Mutating a minibinder against YtxJ

The target is the bacillithiol system redox-active protein YtxJ from Flavobacteriales, or possibly one domain of it: MKWLEINSKDFVNQLLENSCSSHQLIFKHSTRCSISSMALRRAEDNLPIGNLSANYLDLIAYRDVSNYIAELTGVTHQSPQVILIRNKEVIYHASHGSMDWKEIENLCVN

The starting binder has 92 residues: QSIRDFLRQMLRALMAGDIAALYRIKEQVRREAPDDYDVLDVADALISMVSFGFSKREAKRHAEERLRRAEADGLSDIILDFLREVIRRLSQ

Predicted complex (target, then binder):
């Protein structure tokens, strides 16, 4: 499984378009936070998930893009955070210790 | 409310394991000081410590690593002093 890096608002716009063809996962990661690094490693241990494209955001380097994601999706920013998008709609989000990778996998079956 | 007041409230909530209070304080910071990313990031770290169910020892280890990174990144003395106080309280 390969992470794609989200580094612009245009990338987010393209990610939304791509969500019409496959599930798109956004992982918001804080590079200053060892807990966020632990959560990212847990995400990696649960990938690959079929029909899922994994995209991560370095929220320390790209605050404006992080804010743009929150504005566009209506999901209040948290860190670490996952947001799962299909057909331009958020179908799952969770943050901190509430991330449920079995639920994410189940949602991606369709 | 001042940033120091928010941080003091967060410390109290952390030591009580009160995740609802931590979320509430974070939302207050977001509304009153939306550009204070360093404070919002600290709030997320504390929420994570409770949400993942860390022991004091585990939480302390993560707070120590956060302090090292915050020092290297040149974050404000307000943040550095707060992290030192978190570590002190988790050591008791």
């Amino acid at each position: 499984m390969k992470w794609l890096e989200i580094n612009s608002k245009d990338f987010v716009n393209q990610l939304l378009e791509n969500s019409c063809s496959s599930h798109q996962l956004i992982f918001k990661h804080s590079t200053r936070c060892s807990i966020s690094s632990m959560a990212l490693r847990r995400a990696e241990d649960n990938l690959p998930i079929g029909n899922l494209s994994a995209n991560y955001l370095d929220l320390i380097a790209y605050r404006d893009v992080s804010n743009y994601i929150a504005e566009l999706t209506g999901v209040t920013h948290q860190s670490p955070q996952v947001i799962l998008i299909r057909n331009k709609e958020v179908i799952y989000h969770a943050s901190h210790g509430s991330m449920d990778w079995k639920e994410i996998e189940n949602l991606c079956v369709n | 409310q001042s940033i120091r007041d928010f941080l003091r409230q967060m410390l109290r909530a952390l030591m009580a394991g009160d995740i609802a209070a931590l979320y509430r304080i974070k939302e207050q910071v977001r509304r009153e000081a939306p550009d204070d990313y360093d404070v919002l990031d600290v709030a997320d770290a504390l929420i994570s410590m409770v949400s993942f169910g860390f022991s004091k020892r585990e939480a302390k280890r993560h707070a120590e690593e956060r302090l090292r990174r915050a020092e290297a990144d040149g974050l404000s003395d307000i943040i550095l002093d707060f992290l030192r106080e978190v570590i002190r309280r988790l050591s008791q």

The site on the target includes a loop carrying R32 and C33, a helical patch around S34, I35 and M38, the helical residues R63 and N67, and loops at H77 to P80 and H96 to S98. The binder faces it mainly with helices 2, 3 and 4. All structures and effects on binding here are computational predictions, and none has been measured. Each variant is made from the current lead, initially the starting binder, and compared with it.

1. Does the Y23Q variant lose or gain affinity relative to the starting binder? It is predicted to gain affinity. On binder helix 2, Y23 rests against target H96 and hydrogen bonds to it, whereas Q23 bonds to target Q78. Binder D44 and S48 pick up contacts with H96, so the slimmer amide may let helix 3 settle against that histidine. Y23Q is carried forward.

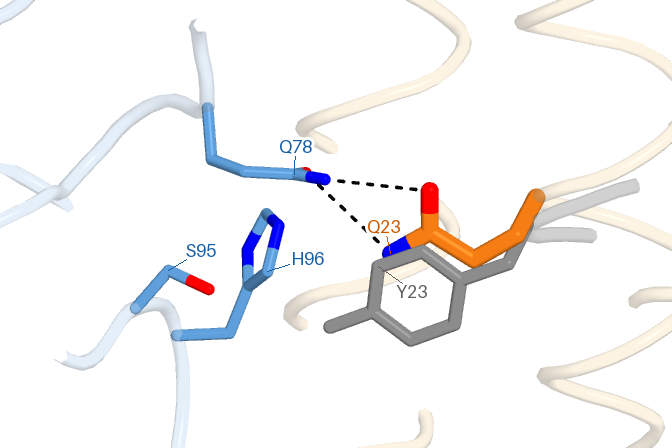
Y23Q near target Q78 and H96, with the old side chain in gray, the new one in orange and target residues in blue. The close-ups each come from a single predicted structure, whose polar contacts are dashed; some don't hold up in repeat predictions, and the text doesn't count them.

2. Is the S51A variant expected to keep, gain or lose binding? It is likely to lose a great deal. S51, on binder helix 3, hydrogen bonds to the backbone of target G97. Alanine has no hydroxyl and only grazes target H96 and G97, apparently offering little in place of that bond.

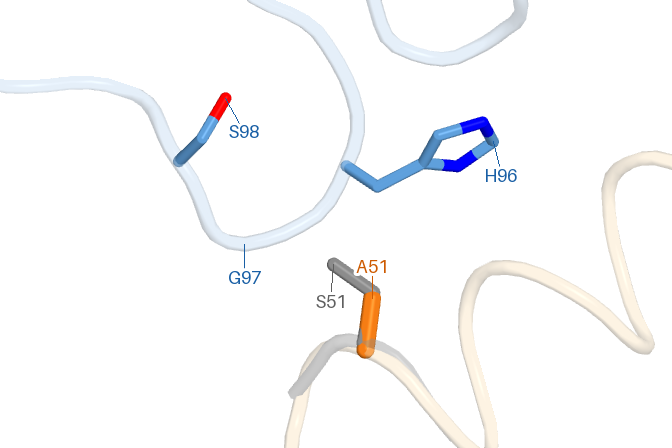
S51A beside target H96, G97 and S98.

3. Compared with the current lead, does D41A/F52L gain or lose affinity? Predicted affinity falls sharply. On binder helix 3, D41 forms salt bridges with target R32 and R63, while F52 lies against target I35, M38, H96 and G97. The variant gives up both a charge and an aromatic ring and cannot be placed reliably on the target. This pair alone cannot apportion the loss.

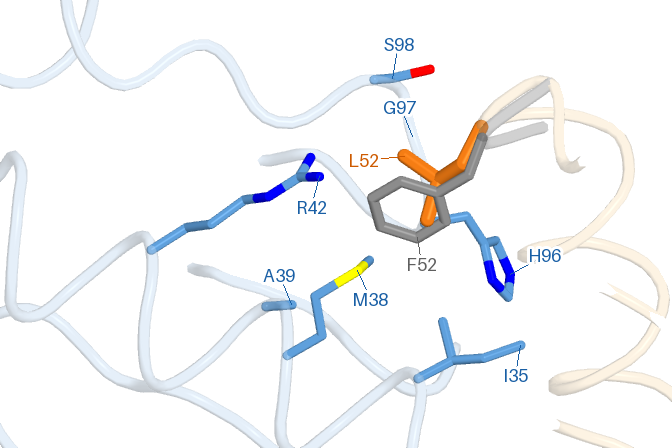
F52L among target I35, M38, H96 and G97, with the variant laid onto the current lead's pose.

4. True or false: S51I/R66K makes a weaker binder? True, it is predicted to be much weaker. Isoleucine cannot make the side-chain hydrogen bond from binder S51 to target G97, and its branched shape may crowd that loop. R66, on binder helix 4, only brushes target R32 and C33 in the current lead. The variant's binding position is uncertain, and neither mutation is tested alone.

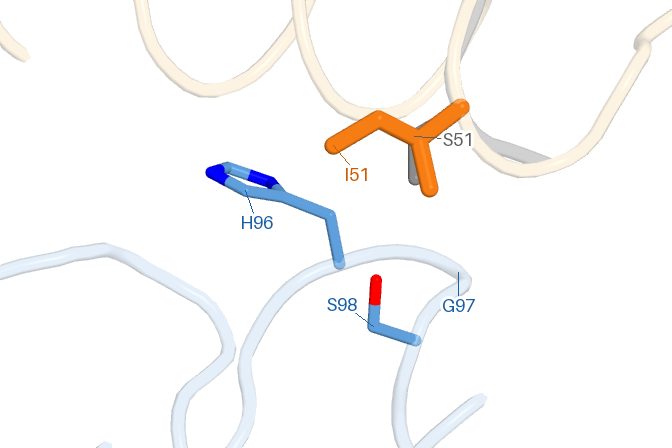
S51I near target H96, G97 and S98, with the variant superimposed on the current lead's pose.

5. In which direction does D44S push binding? Steeply downward, in the prediction. D44, on binder helix 3, nestles against target Q78, S79 and H96, hydrogen bonding to H96 and the S79 backbone. No dependable pose emerges with serine, which is probably too short to link the two target loops as the carboxylate does.

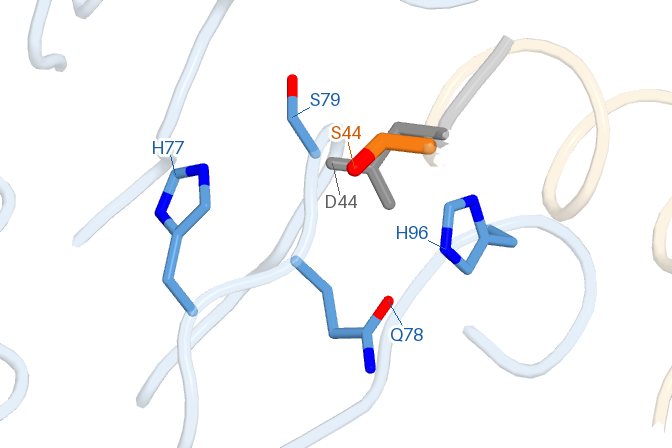
D44S near target Q78, S79 and H96, with the variant overlaid on the current lead's pose.

6. Suppose D41S is introduced: what happens to binding? It is expected to weaken greatly. A neutral serine cannot replace the salt bridges from binder D41 to target R32 and R63, and the modelled complex becomes uncertain. This single mutation shows that position 41 matters in its own right, probably because an acid suits the two arginines.

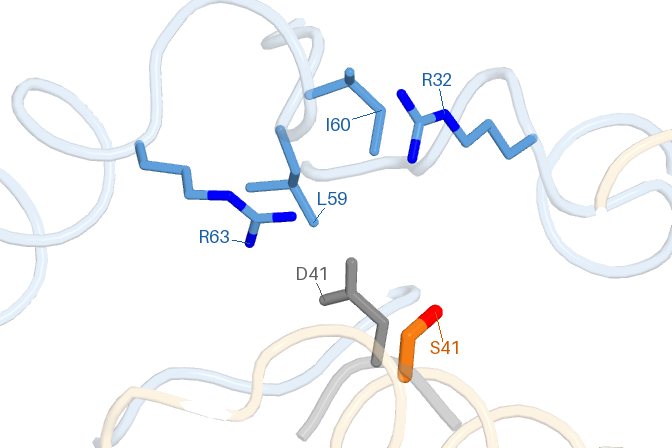
D41S with target R32, L59, I60 and R63.

7. Does the S51H variant lose or gain affinity? It suffers a large predicted loss. Histidine can form hydrogen bonds, but its rigid ring may not fit where the binder's small serine meets the backbone of target G97. With no trustworthy pose for the variant, that remains an inference.

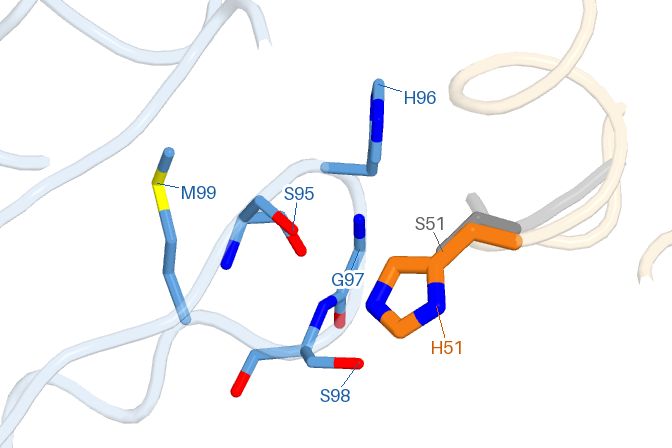
S51H beside the target stretch from S95 to M99, with the variant laid onto the current lead's pose.

8. Should we expect F52Q to keep, gain or lose binding? It is likely to lose heavily. The ring of binder F52 spans target I35 and M38 on one side and H96 and G97 on the other. A polar amide is presumably a poor cover for this largely nonpolar surface, and the variant finds no convincing placement.

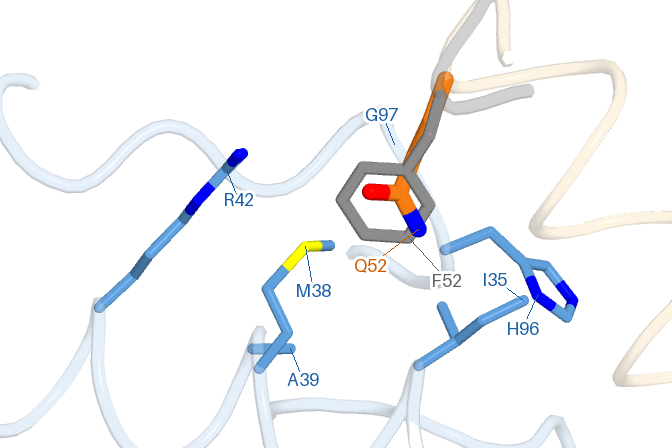
F52Q among target I35, M38, H96 and G97, with the variant superimposed on the current lead's pose.

9. Does F52L alone gain or lose affinity against the current lead? It loses much of its computed affinity. Leucine still touches target G97 but no longer packs against I35, M38 or H96. Binder Q23 also loses its bond to target Q78, although binder S48 gains packing against H96. Hydrophobic character seems insufficient here without the reach and broad face of the ring.

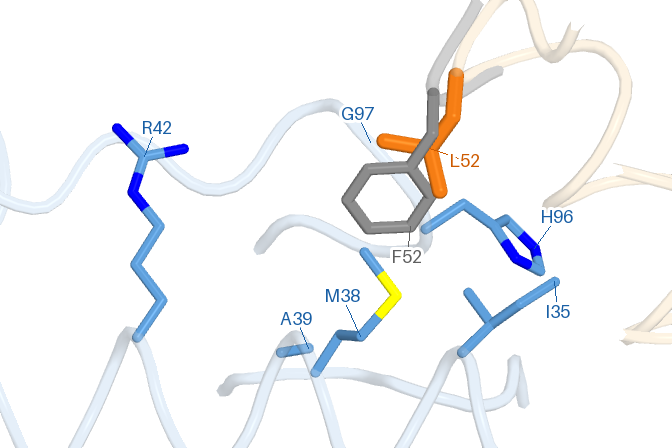
F52L with target I35, M38, H96 and G97.

10. True or false: S51M/R66Q weakens the binder? False; predicted binding barely shifts. Binder M51 trades the hydrogen bond to target G97 for packing against H96, while Q66, like the arginine before it, only skims target R32 and C33. Binder R69 gains a bond to target S37, and Q23 loses its bond to target Q78. Flexible methionine may compensate in a way that alanine, isoleucine and histidine cannot, though R66Q could contribute. The current lead stays.

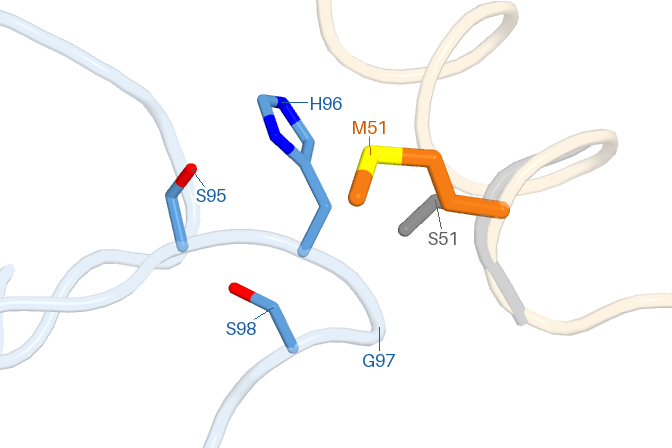
S51M beside target S95, H96, G97 and S98.

11. Which way does D41N/I47M push binding? Far downward, by prediction. Asparagine keeps roughly the shape of binder D41 but lacks the charge that pairs with target R32 and R63. That fits a need for an acid, but I47M also alters a helix 3 residue that leans on target H96. The variant has no reliable pose, and the two effects cannot be separated.

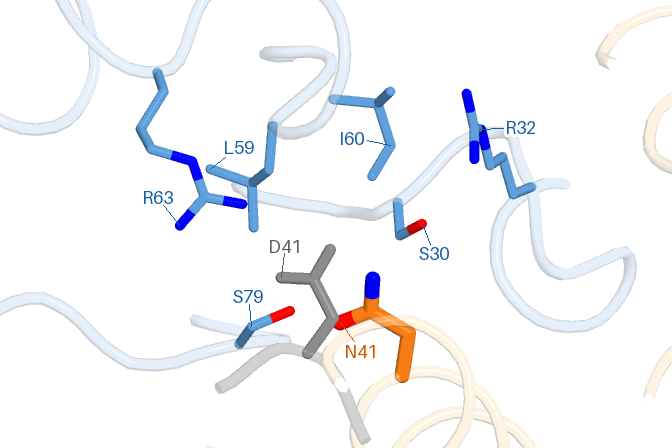
D41N near target S30, R32, R63 and S79.

12. Suppose the binder receives R30V/R66Y: what becomes of its binding? It is predicted to improve. On binder helix 4, Y66 packs against target R32 and C33, which R66 hardly reaches. On helix 2, R30 has only a glancing contact with target T76 and H77, and V30 has no persistent one. Binder D44 loses its packing against target H96, and S48 its bond to that residue. The new aromatic contact is a plausible source of the gain, but neither mutation is isolated. Both are carried forward with Y23Q.

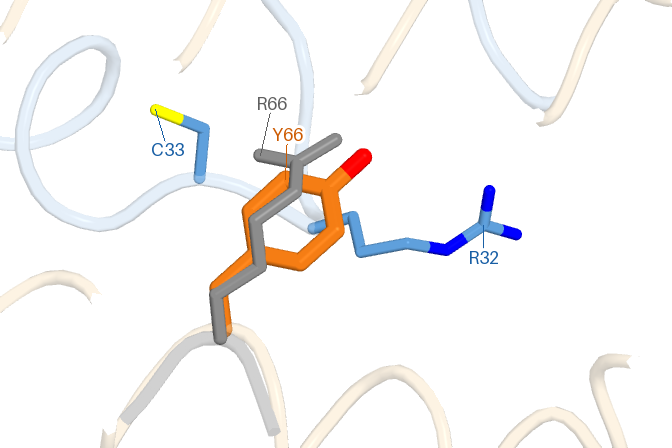
R66Y beside target R32 and C33.

13. Does Y37L/H62Y lose or gain affinity relative to the current lead? Modelled affinity drops by a wide margin. On binder helix 3, L37 stays against target R63 but lacks the tyrosine's hydrogen bond to N67. On helix 4, Y62 still covers target S34 and I35 but loses the bond to S34. Binder D41 exchanges its salt bridges for a bond to target S30, and binder E65 slips off S34. A new bridge from binder D38 to target R63 apparently cannot repay these losses.

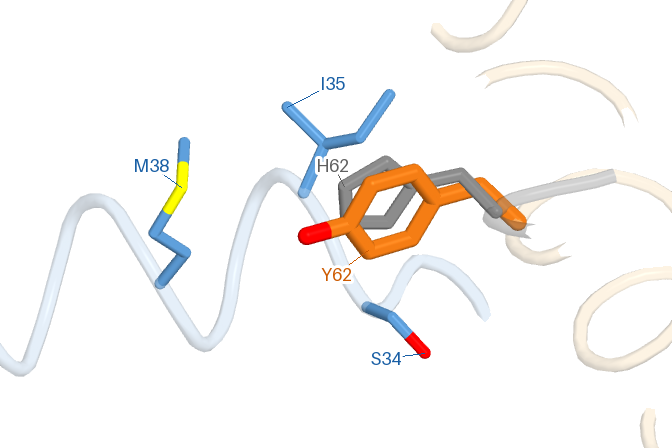
H62Y with target S34, I35 and M38.

14. Is L75E expected to keep, gain or lose binding? It is likely to keep it. L75, in a binder loop, lies against target R32, and glutamate preserves that contact while adding a salt bridge. Binder D38, D41 and D73 already pair with R32, so another acid may have little to add. The mutation is not kept.

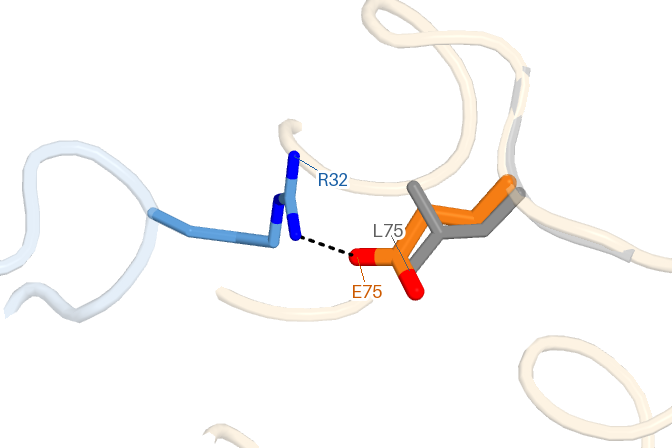
L75E next to target R32.

15. Does A59K/E65A gain or lose affinity for the target? Neither; predicted affinity is about the same. Both positions are on binder helix 4, where neither A59 nor K59 makes lasting contact with the target. A65 gives up most of the glutamate's contact with target S34, and binder R69 stops packing there too, while binder D44 and S48 regain contacts with target H96. The E65 contact appears dispensable in this pairing, and the current lead is unchanged.

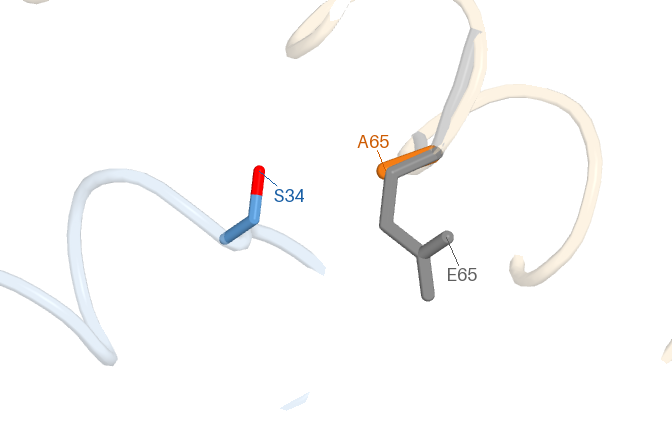
E65A next to target S34.

16. True or false: Y37I/H62R gives a weaker binder? True, it is computed to be weaker. Binder I37 touches target R63 without bonding to N67, while binder R62 bonds to both the side chain and backbone of target S34 and rests on I35. Binder D44 and S48 regain contacts with target H96, but E65 leaves target S34, and D41 again swaps its salt bridges for a bond to target S30. Y37 may help position D41, although both variants that replace it also change H62.

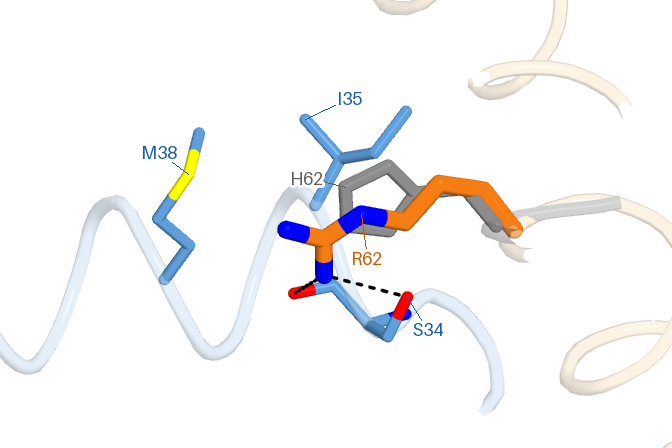
H62R with target S34, I35 and M38.

17. In which direction does A45I move binding? Essentially nowhere, in the prediction. A45, on binder helix 3, scarcely reaches target C33 and I35, and the larger isoleucine packs against C33. Meanwhile binder M49 loses its packing with target I35, and binder E65 and R69 lose theirs with target S34, so the changes may cancel. A45I is not carried forward.

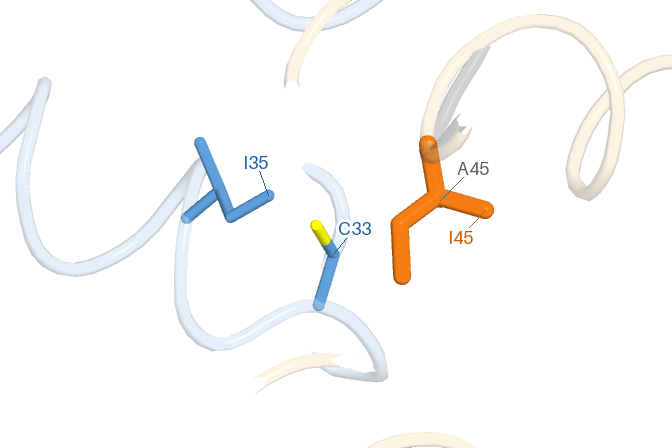
A45I near target C33 and I35.

The best design overall is Y23Q/R30V/R66Y, which has a confidently modelled interface and is predicted to bind far better than the start: QSIRDFLRQMLRALMAGDIAALQRIKEQVVREAPDDYDVLDVADALISMVSFGFSKREAKRHAEEYLRRAEADGLSDIILDFLREVIRRLSQ

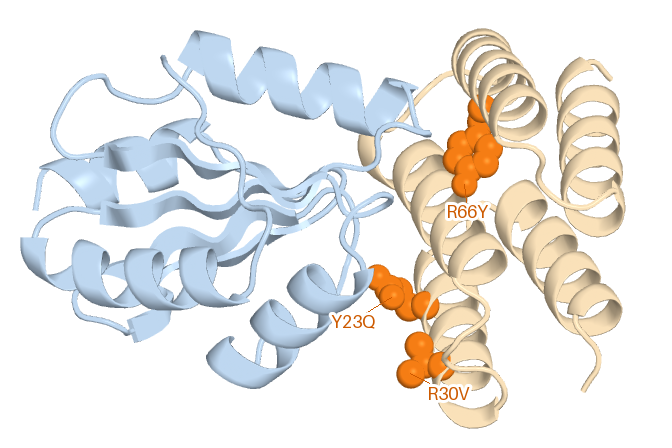
The whole final complex, with the target in pale blue, the binder in pale orange and the side chains of Y23Q/R30V/R66Y as orange spheres.

The predictions favor a binder anchored by helix 3. They call for an acid at 41 to meet target R32 and R63, aspartate at 44 to link target S79 and H96, and phenylalanine at 52 to cover target I35, M38, H96 and G97. At 51 they favor serine for its bond to the target G97 backbone, with methionine tolerated alongside R66Q.

Around that core, they prefer glutamine at binder position 23, reaching target Q78, and tyrosine at 66, against target R32 and C33, together with valine at 30. They also favor retaining binder Y37 and H62, tested only as a pair, which hydrogen bond to target N67 and S34.

The binder changes to avoid are neutralizing D41, cutting D44 back to serine, replacing the F52 ring with leucine or glutamine, and putting alanine, histidine or probably isoleucine at 51. An added contact does not guarantee an advance, since neither another acid near target R32 nor more bulk at binder position 45 improves predicted binding.